Mutations in a minibinder against a DUF4287 domain-containing protein

The target is a DUF4287 domain-containing protein from the Bacteroidota/Chlorobiota group.

Target sequence: MSFQAYLDNIKAKTGKTPEDFQKLAEAKGLLEKGALKPTTKAGDIVQWLKEDFELGHGHAMAIYAWFKGKRE

Starting binder sequence: QSKEEELKEEISDALEFLADIAEDAVRKAKGGSREEKAKIAKDAKDELSAYWFDFLEDKKEELDNFPEVKREADRRFQRLFIEFVEAFLNN

Modelled complex:
Amino acid sequence: MSFQAYLDNIKAKTGKTPEDFQKLAEAKGLLEKGALKPTTKAGDIVQWLKEDFELGHGHAMAIYAWFKGKRE
Amino acid sequence: QSKEEELKEEISDALEFLADIAEDAVRKAKGGSREEKAKIAKDAKDELSAYWFDFLEDKKEELDNFPEVKREADRRFQRLFIEFVEAFLNN
């Protein structure tokens, strides 16, 4: 499964793009100015996405990767 | 479903994501210059290692409770990583 396929599946399930999750993560204090804070762990992002959006672990990791700069 | 089974599912999902990263990197490097291939390989190796480290830290408590599951997970990651490196040596 390609990285874009992970993002497509996430949008199909949640109605949200990675940019939408970025805004939500900033509102929760996990990101600042579009970047992960030094205090934000991968587990913070993954757990948030699993709890609030019911994403599987691999799909949550895809959003975490996007926050770290992965686009493809 | 038991805690052990849930952990195994999470491991499989994490490794599948890493395998997809590795496969994409091999595909992107095909036909590239030696310098382009080396950069793609280095970036992918760094990604795989960083994401696996992050996963192990996130699941440390669960993995400590199931050491045989942790050993199998590390073996699976090592095999994935070795196969990835070999794909670039043959590319």

All structures and binding effects described here are computational predictions, not measurements.

The first mutant, F17I+L18V+I21E+E47W, is predicted to hold the target far more loosely than the template (the best design so far, here the starting binder), and is dropped. In the template, binder F17 lies against target Y6, M61 and A62, and binder E47 forms a salt bridge with target K70. The mutations remove both the ring and the acid, but the mutant has no reliable placement and the causes cannot be separated.

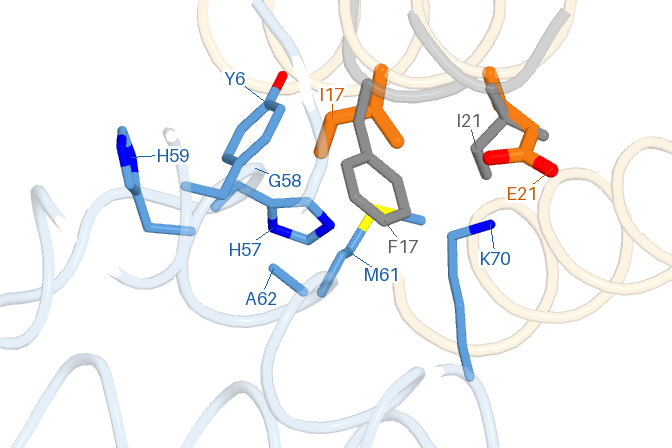
F17I and I21E on the template's pose near target Y6, M61, A62 and K70, with old side chains gray, new ones orange and target residues blue. The close-ups each come from a single predicted structure, whose polar contacts are dashed; the discussion ignores those that don't recur across predictions.

The F55N mutant is predicted to bind more tightly and becomes the template. Where the phenylalanine on binder helix 2 rests against target H57, the asparagine makes a hydrogen bond to it. A small polar partner may suit this histidine better, and binder E10 now reaches it too.

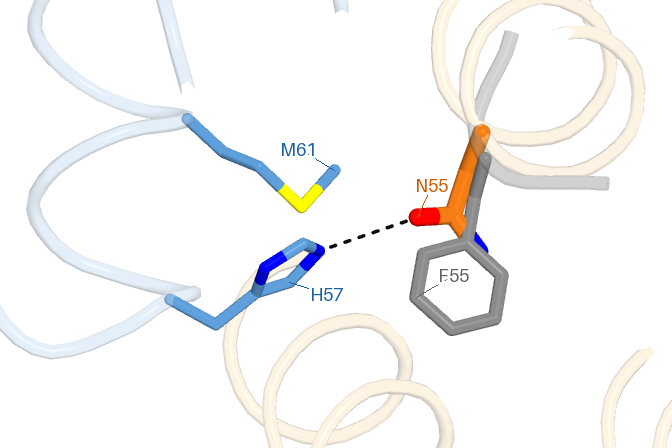
F55N with target H57 and M61.

With D20N, the modelled association seems to hold, and the template is unchanged. Both side chains contact target M1 and Y6, hydrogen bonding to the backbone of the first and to the tyrosine. The negative charge therefore appears dispensable.

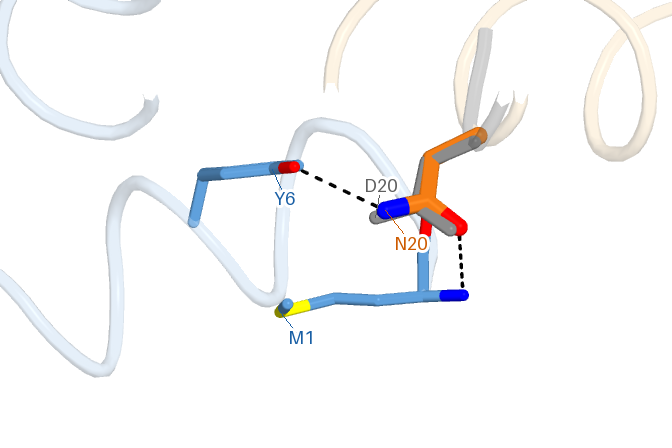
D20N with target M1 and Y6.

E10R+F17L+D20N+K28L greatly weakens predicted affinity and is not kept. No dependable complex emerges. Since D20N is neutral alone, suspicion falls on the other mutations: E10R turns a salt-bridge partner of target K50 into a like charge, F17L removes the ring, and K28L replaces a lysine that hydrogen bonds to the backbone of target E72.

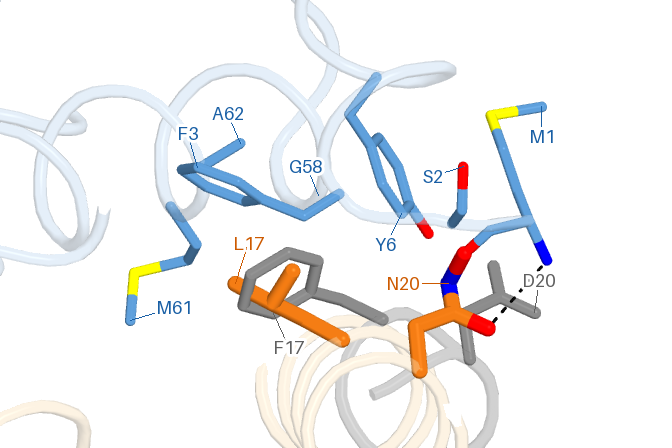
F17L and D20N with target M1, Y6, M61 and A62.

What F17V does is sharply reduce computed binding, so the template stays. The model can no longer place the binder with confidence. This mutation isolates position 17 on helix 1 and suggests that valine, though hydrophobic, is too short to span target Y6, M61 and A62 as phenylalanine does.

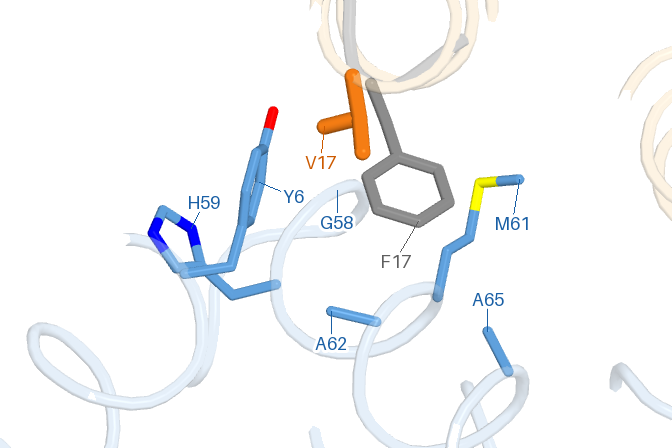
F17V on the template's pose near target Y6, M61 and A62.

Per the model, E10W+D13Q+D58L+K59S probably lowers affinity a great deal, and it is discarded. The mutations remove the salt bridge to target K50, alter a contact with target H57 and give up the hydrogen bond from binder D58 to the backbone of target G43. The resulting pose is too uncertain to show which change matters.

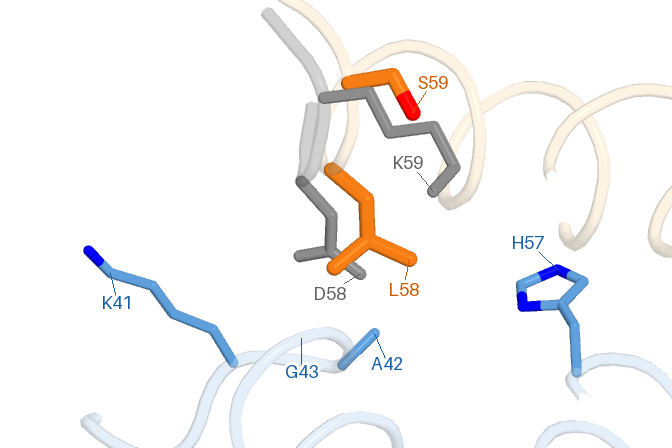
D58L and K59S with target A42, G43 and H57.

The next change, D20E+I21K+R27A+D58E, makes the predicted hold much looser and is rejected. No credible binding mode remains. Lengthening the two aspartates could disturb their hydrogen bonds to the target backbone at M1 and G43, while I21K puts a positive charge beside target K70.

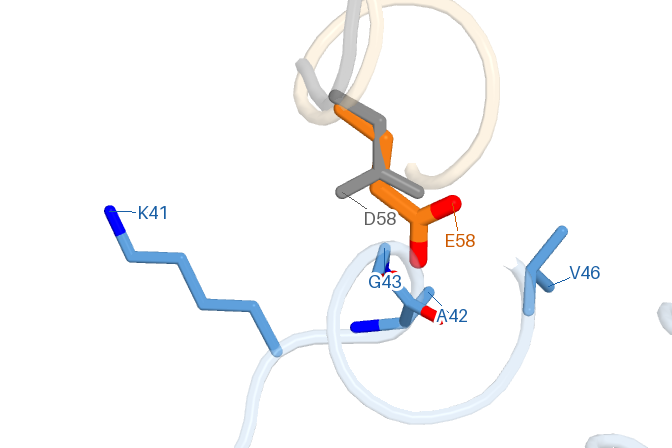
D58E on the template's pose near target K41, A42, G43 and V46.

The F17L+D24E+E47R+K59D mutant is expected to bind far less tightly than the template, which stays in place. Its position on the target is unresolved. It again lacks the ring at binder position 17, and E47R replaces attraction to target K70 with likely repulsion. Either could be enough.

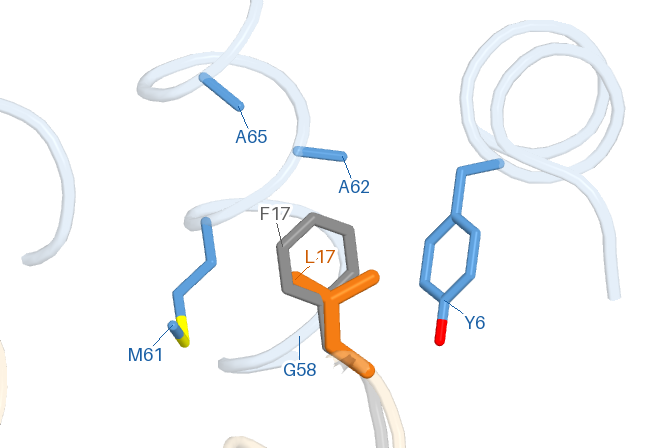
F17L on the template's pose near target Y6, M61 and A62.

With I21A, the modelled association deteriorates severely, and the mutation is dropped. Binder I21 leans on target K70, whereas the alanine mutant finds no settled pose. That modest contact hardly explains so large a loss. The isoleucine may also support neighboring binder side chains.

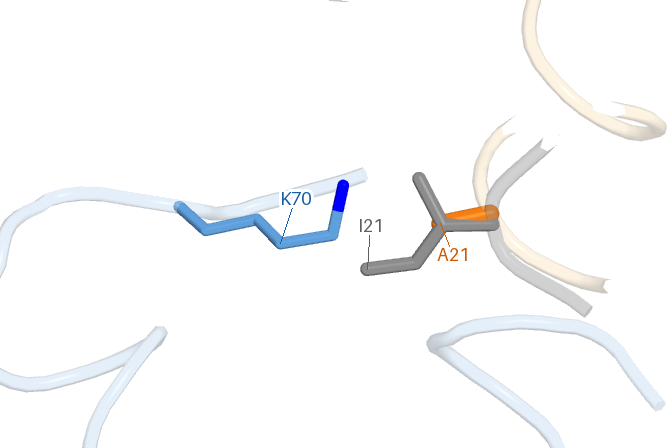
I21A with target K70.

A14S leaves predicted affinity about as it is and is not adopted. The serine keeps the alanine's contact with target M61 and adds a hydrogen bond to target H57, but binder N55 loses its own bond to that histidine. One bond seems simply to replace the other.

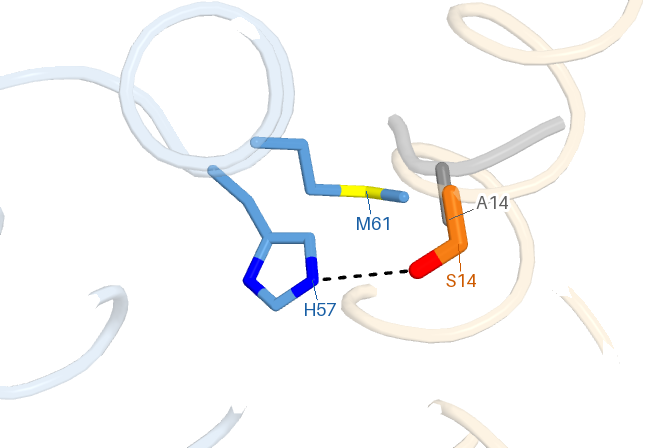
A14S with target H57 and M61.

E16Q+F17Y+I21V+E47Q reduces computed binding by a wide margin, and the template stands. Binder Y17 keeps the phenylalanine's contacts and adds target G58, while Q16 remains peripheral. However, binder V21 loses steady contact with the target, and Q47 offers target K70 a hydrogen bond in place of a salt bridge. Weaker engagement of that lysine is a plausible cause, as is the added hydroxyl at a largely nonpolar site.

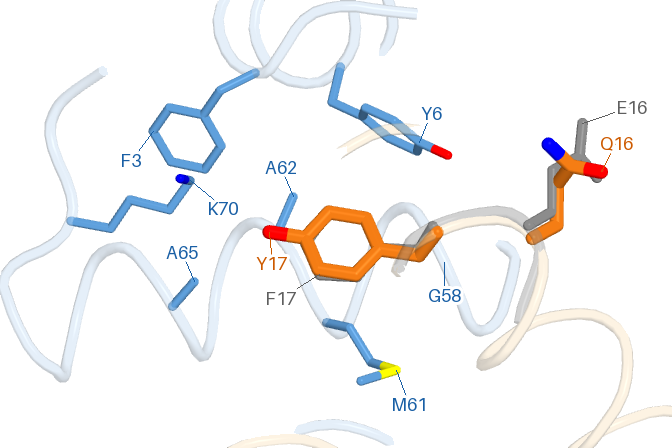
F17Y and E16Q with target Y6, G58, M61 and A62.

According to the model, D58M probably boosts affinity greatly, and this mutant becomes the template. Methionine gives up the aspartate's hydrogen bond to the backbone of target G43, but still covers target A42 and G43 and extends to V46. A flexible nonpolar chain apparently suits this patch of small, uncharged residues better than an acid, which is costly to strip of water.

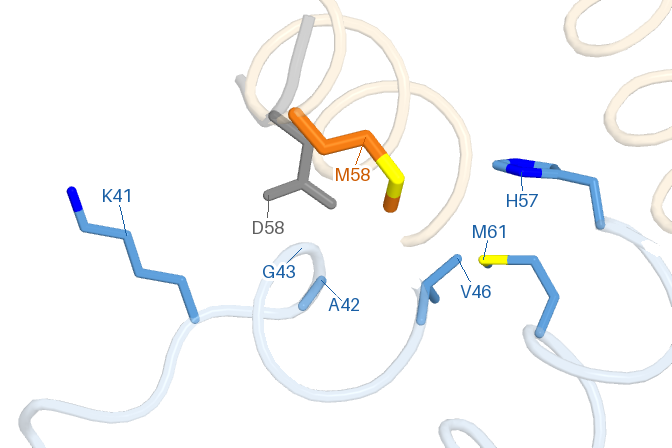
D58M with target A42, G43 and V46.

Under D54N, the predicted hold is far looser, so the aspartate stays. Binder D54 sits against target A42 and hydrogen bonds to target Y64, and the mutant yields no trustworthy complex. Because the two side chains are nearly the same size, the charge or hydrogen-bond accepting strength of the carboxylate probably matters.

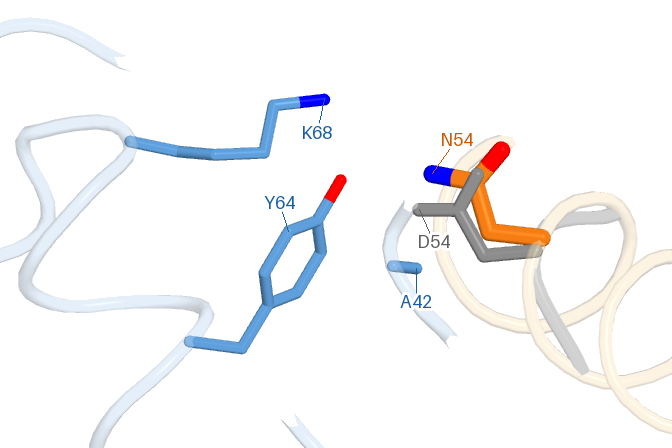
D54N on the template's pose near target A42, Y64 and K68.

The E10Q mutant is predicted to bind less tightly than the template and is set aside. Glutamine contacts target H57 but loses the salt bridge to target K50. That contact and small rearrangements elsewhere apparently fail to repay the lost charge pair.

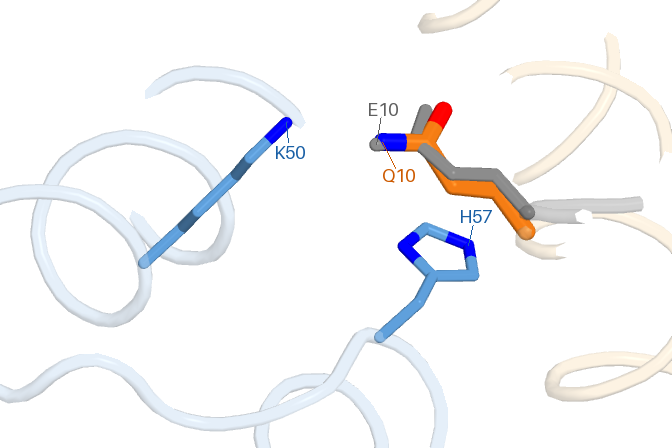
E10Q with target K50 and H57.

With A14T+K28E+E47D+K59F, the computed association deteriorates markedly, and the template is retained. Binder T14 hydrogen bonds to target H57, and F59 rests on the same residue, removing a like charge near target K50. Against this, binder E28 brings a negative charge close to target E72, and the shorter D47 no longer reaches target K70. These two changes probably outweigh the gains.

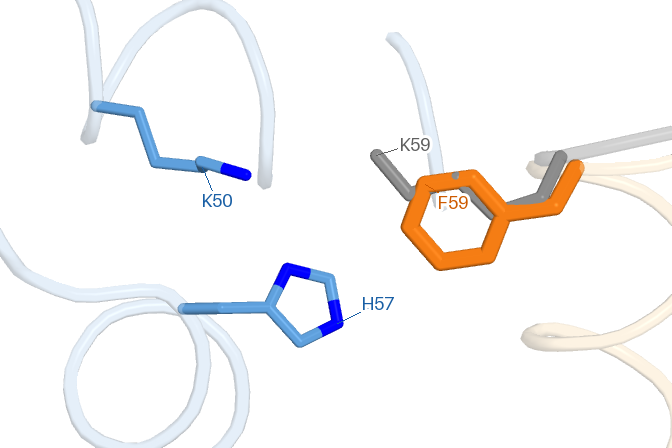
K59F with target K50 and H57.

M58W weakens predicted affinity, and methionine is kept. Tryptophan retains contact with target G43 and V46 and adds Q47 and H57, but leaves A42. Binder Y51 also loses contact with target M61. The rigid ring may fit this patch less well despite its larger surface.

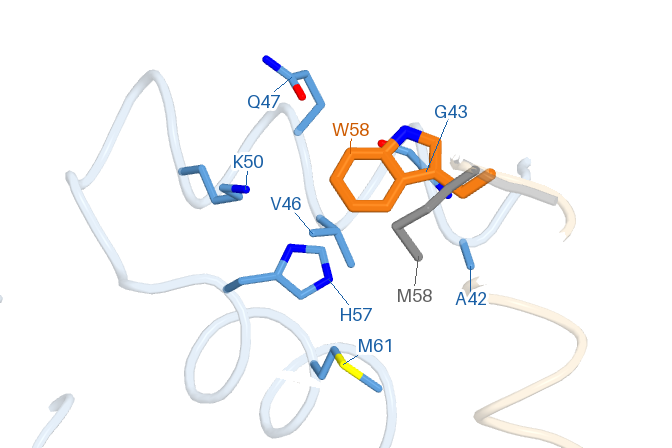
M58W with target A42, G43, V46, Q47 and H57.

What E10F+D20N+K28R+Y51L does is boost computed binding, and all four mutations enter the template. Binder F10 trades the salt bridge to target K50 for contact with target H57, which a ring may cover better than glutamine does. Binder N20 preserves the aspartate's contacts, and R28 lies against target E72, though near the like charge of K70. Binder L51 touches target M61 and Y64, where tyrosine touches M61 and A65. Elsewhere, binder D24 meets target S2, and D54 gains a salt bridge to target K68. No single mutation can be credited.

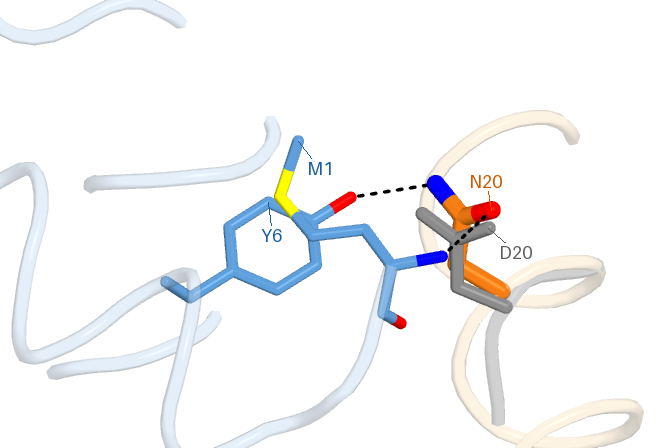
D20N with target M1 and Y6.

Per the model, D13L+R27Y+R28F+A50V probably lowers affinity steeply, and it is not carried forward. In the template, binder D13 contacts target H57 and R28 contacts target E72, while the other two positions only graze the target. The mutant cannot be docked convincingly, and the old contacts do not reveal why.

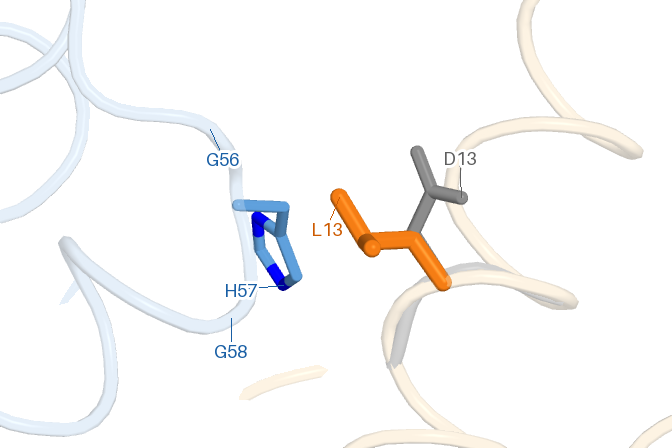
D13L on the template's pose near target G56, H57 and G58.

The change A14V+F17A+N20H+N55D leaves the predicted hold much looser and is rejected. No clear pose results. Removing the ring of binder F17 is a likely cause, given F17V, but the mutant also alters the binder's hydrogen-bond partners for target M1, Y6 and H57.

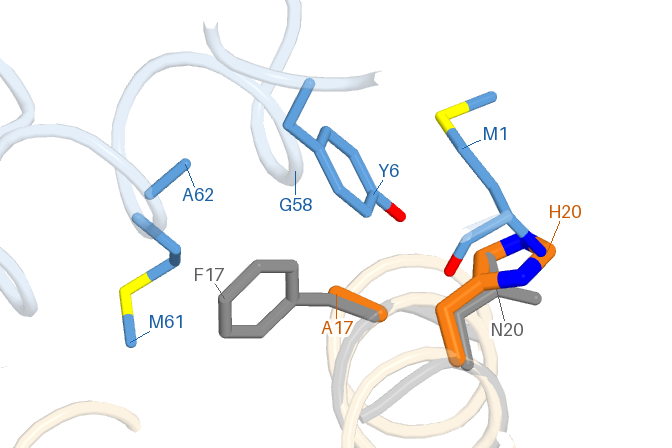
F17A and N20H on the template's pose near target M1, Y6, M61 and A62.

The best design overall carries E10F+D20N+K28R+Y51L+F55N+D58M. It has a confidently modelled interface and is predicted to bind far better than the starting binder.

Final binder sequence: QSKEEELKEFISDALEFLANIAEDAVRRAKGGSREEKAKIAKDAKDELSALWFDNLEMKKEELDNFPEVKREADRRFQRLFIEFVEAFLNN

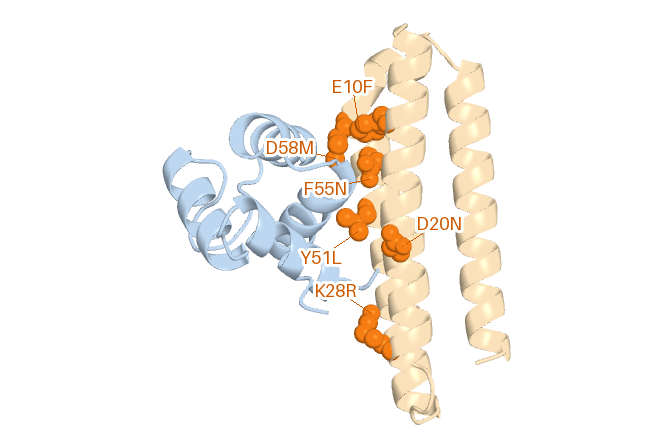
The final complex, with the target pale blue, the binder pale orange and side chains that differ from the start as orange spheres.

On binder helix 1, the predictions favor phenylalanine at 17, against target Y6, G58, M61 and A62, and isoleucine at 21, against target F3 and K70. Position 20 accepts aspartate or asparagine for hydrogen bonding to target M1 and Y6. On helix 2, they favor aspartate at 54 for target Y64 and K68, asparagine at 55 for target H57, and methionine at 58 over target A42, G43 and V46. Glutamate at 47, paired with target K70, also appears worth keeping, although it is changed only in combinations. F10, R28 and L51 of the binder are supported only as a group.

The predictions disfavor shrinking binder positions 17 or 21, replacing the acid with an amide at 10 or 54, and enlarging 58 to tryptophan. With less certainty, they also argue against shortening or reversing the acid at 47 and against placing an acid at 28, beside target E72.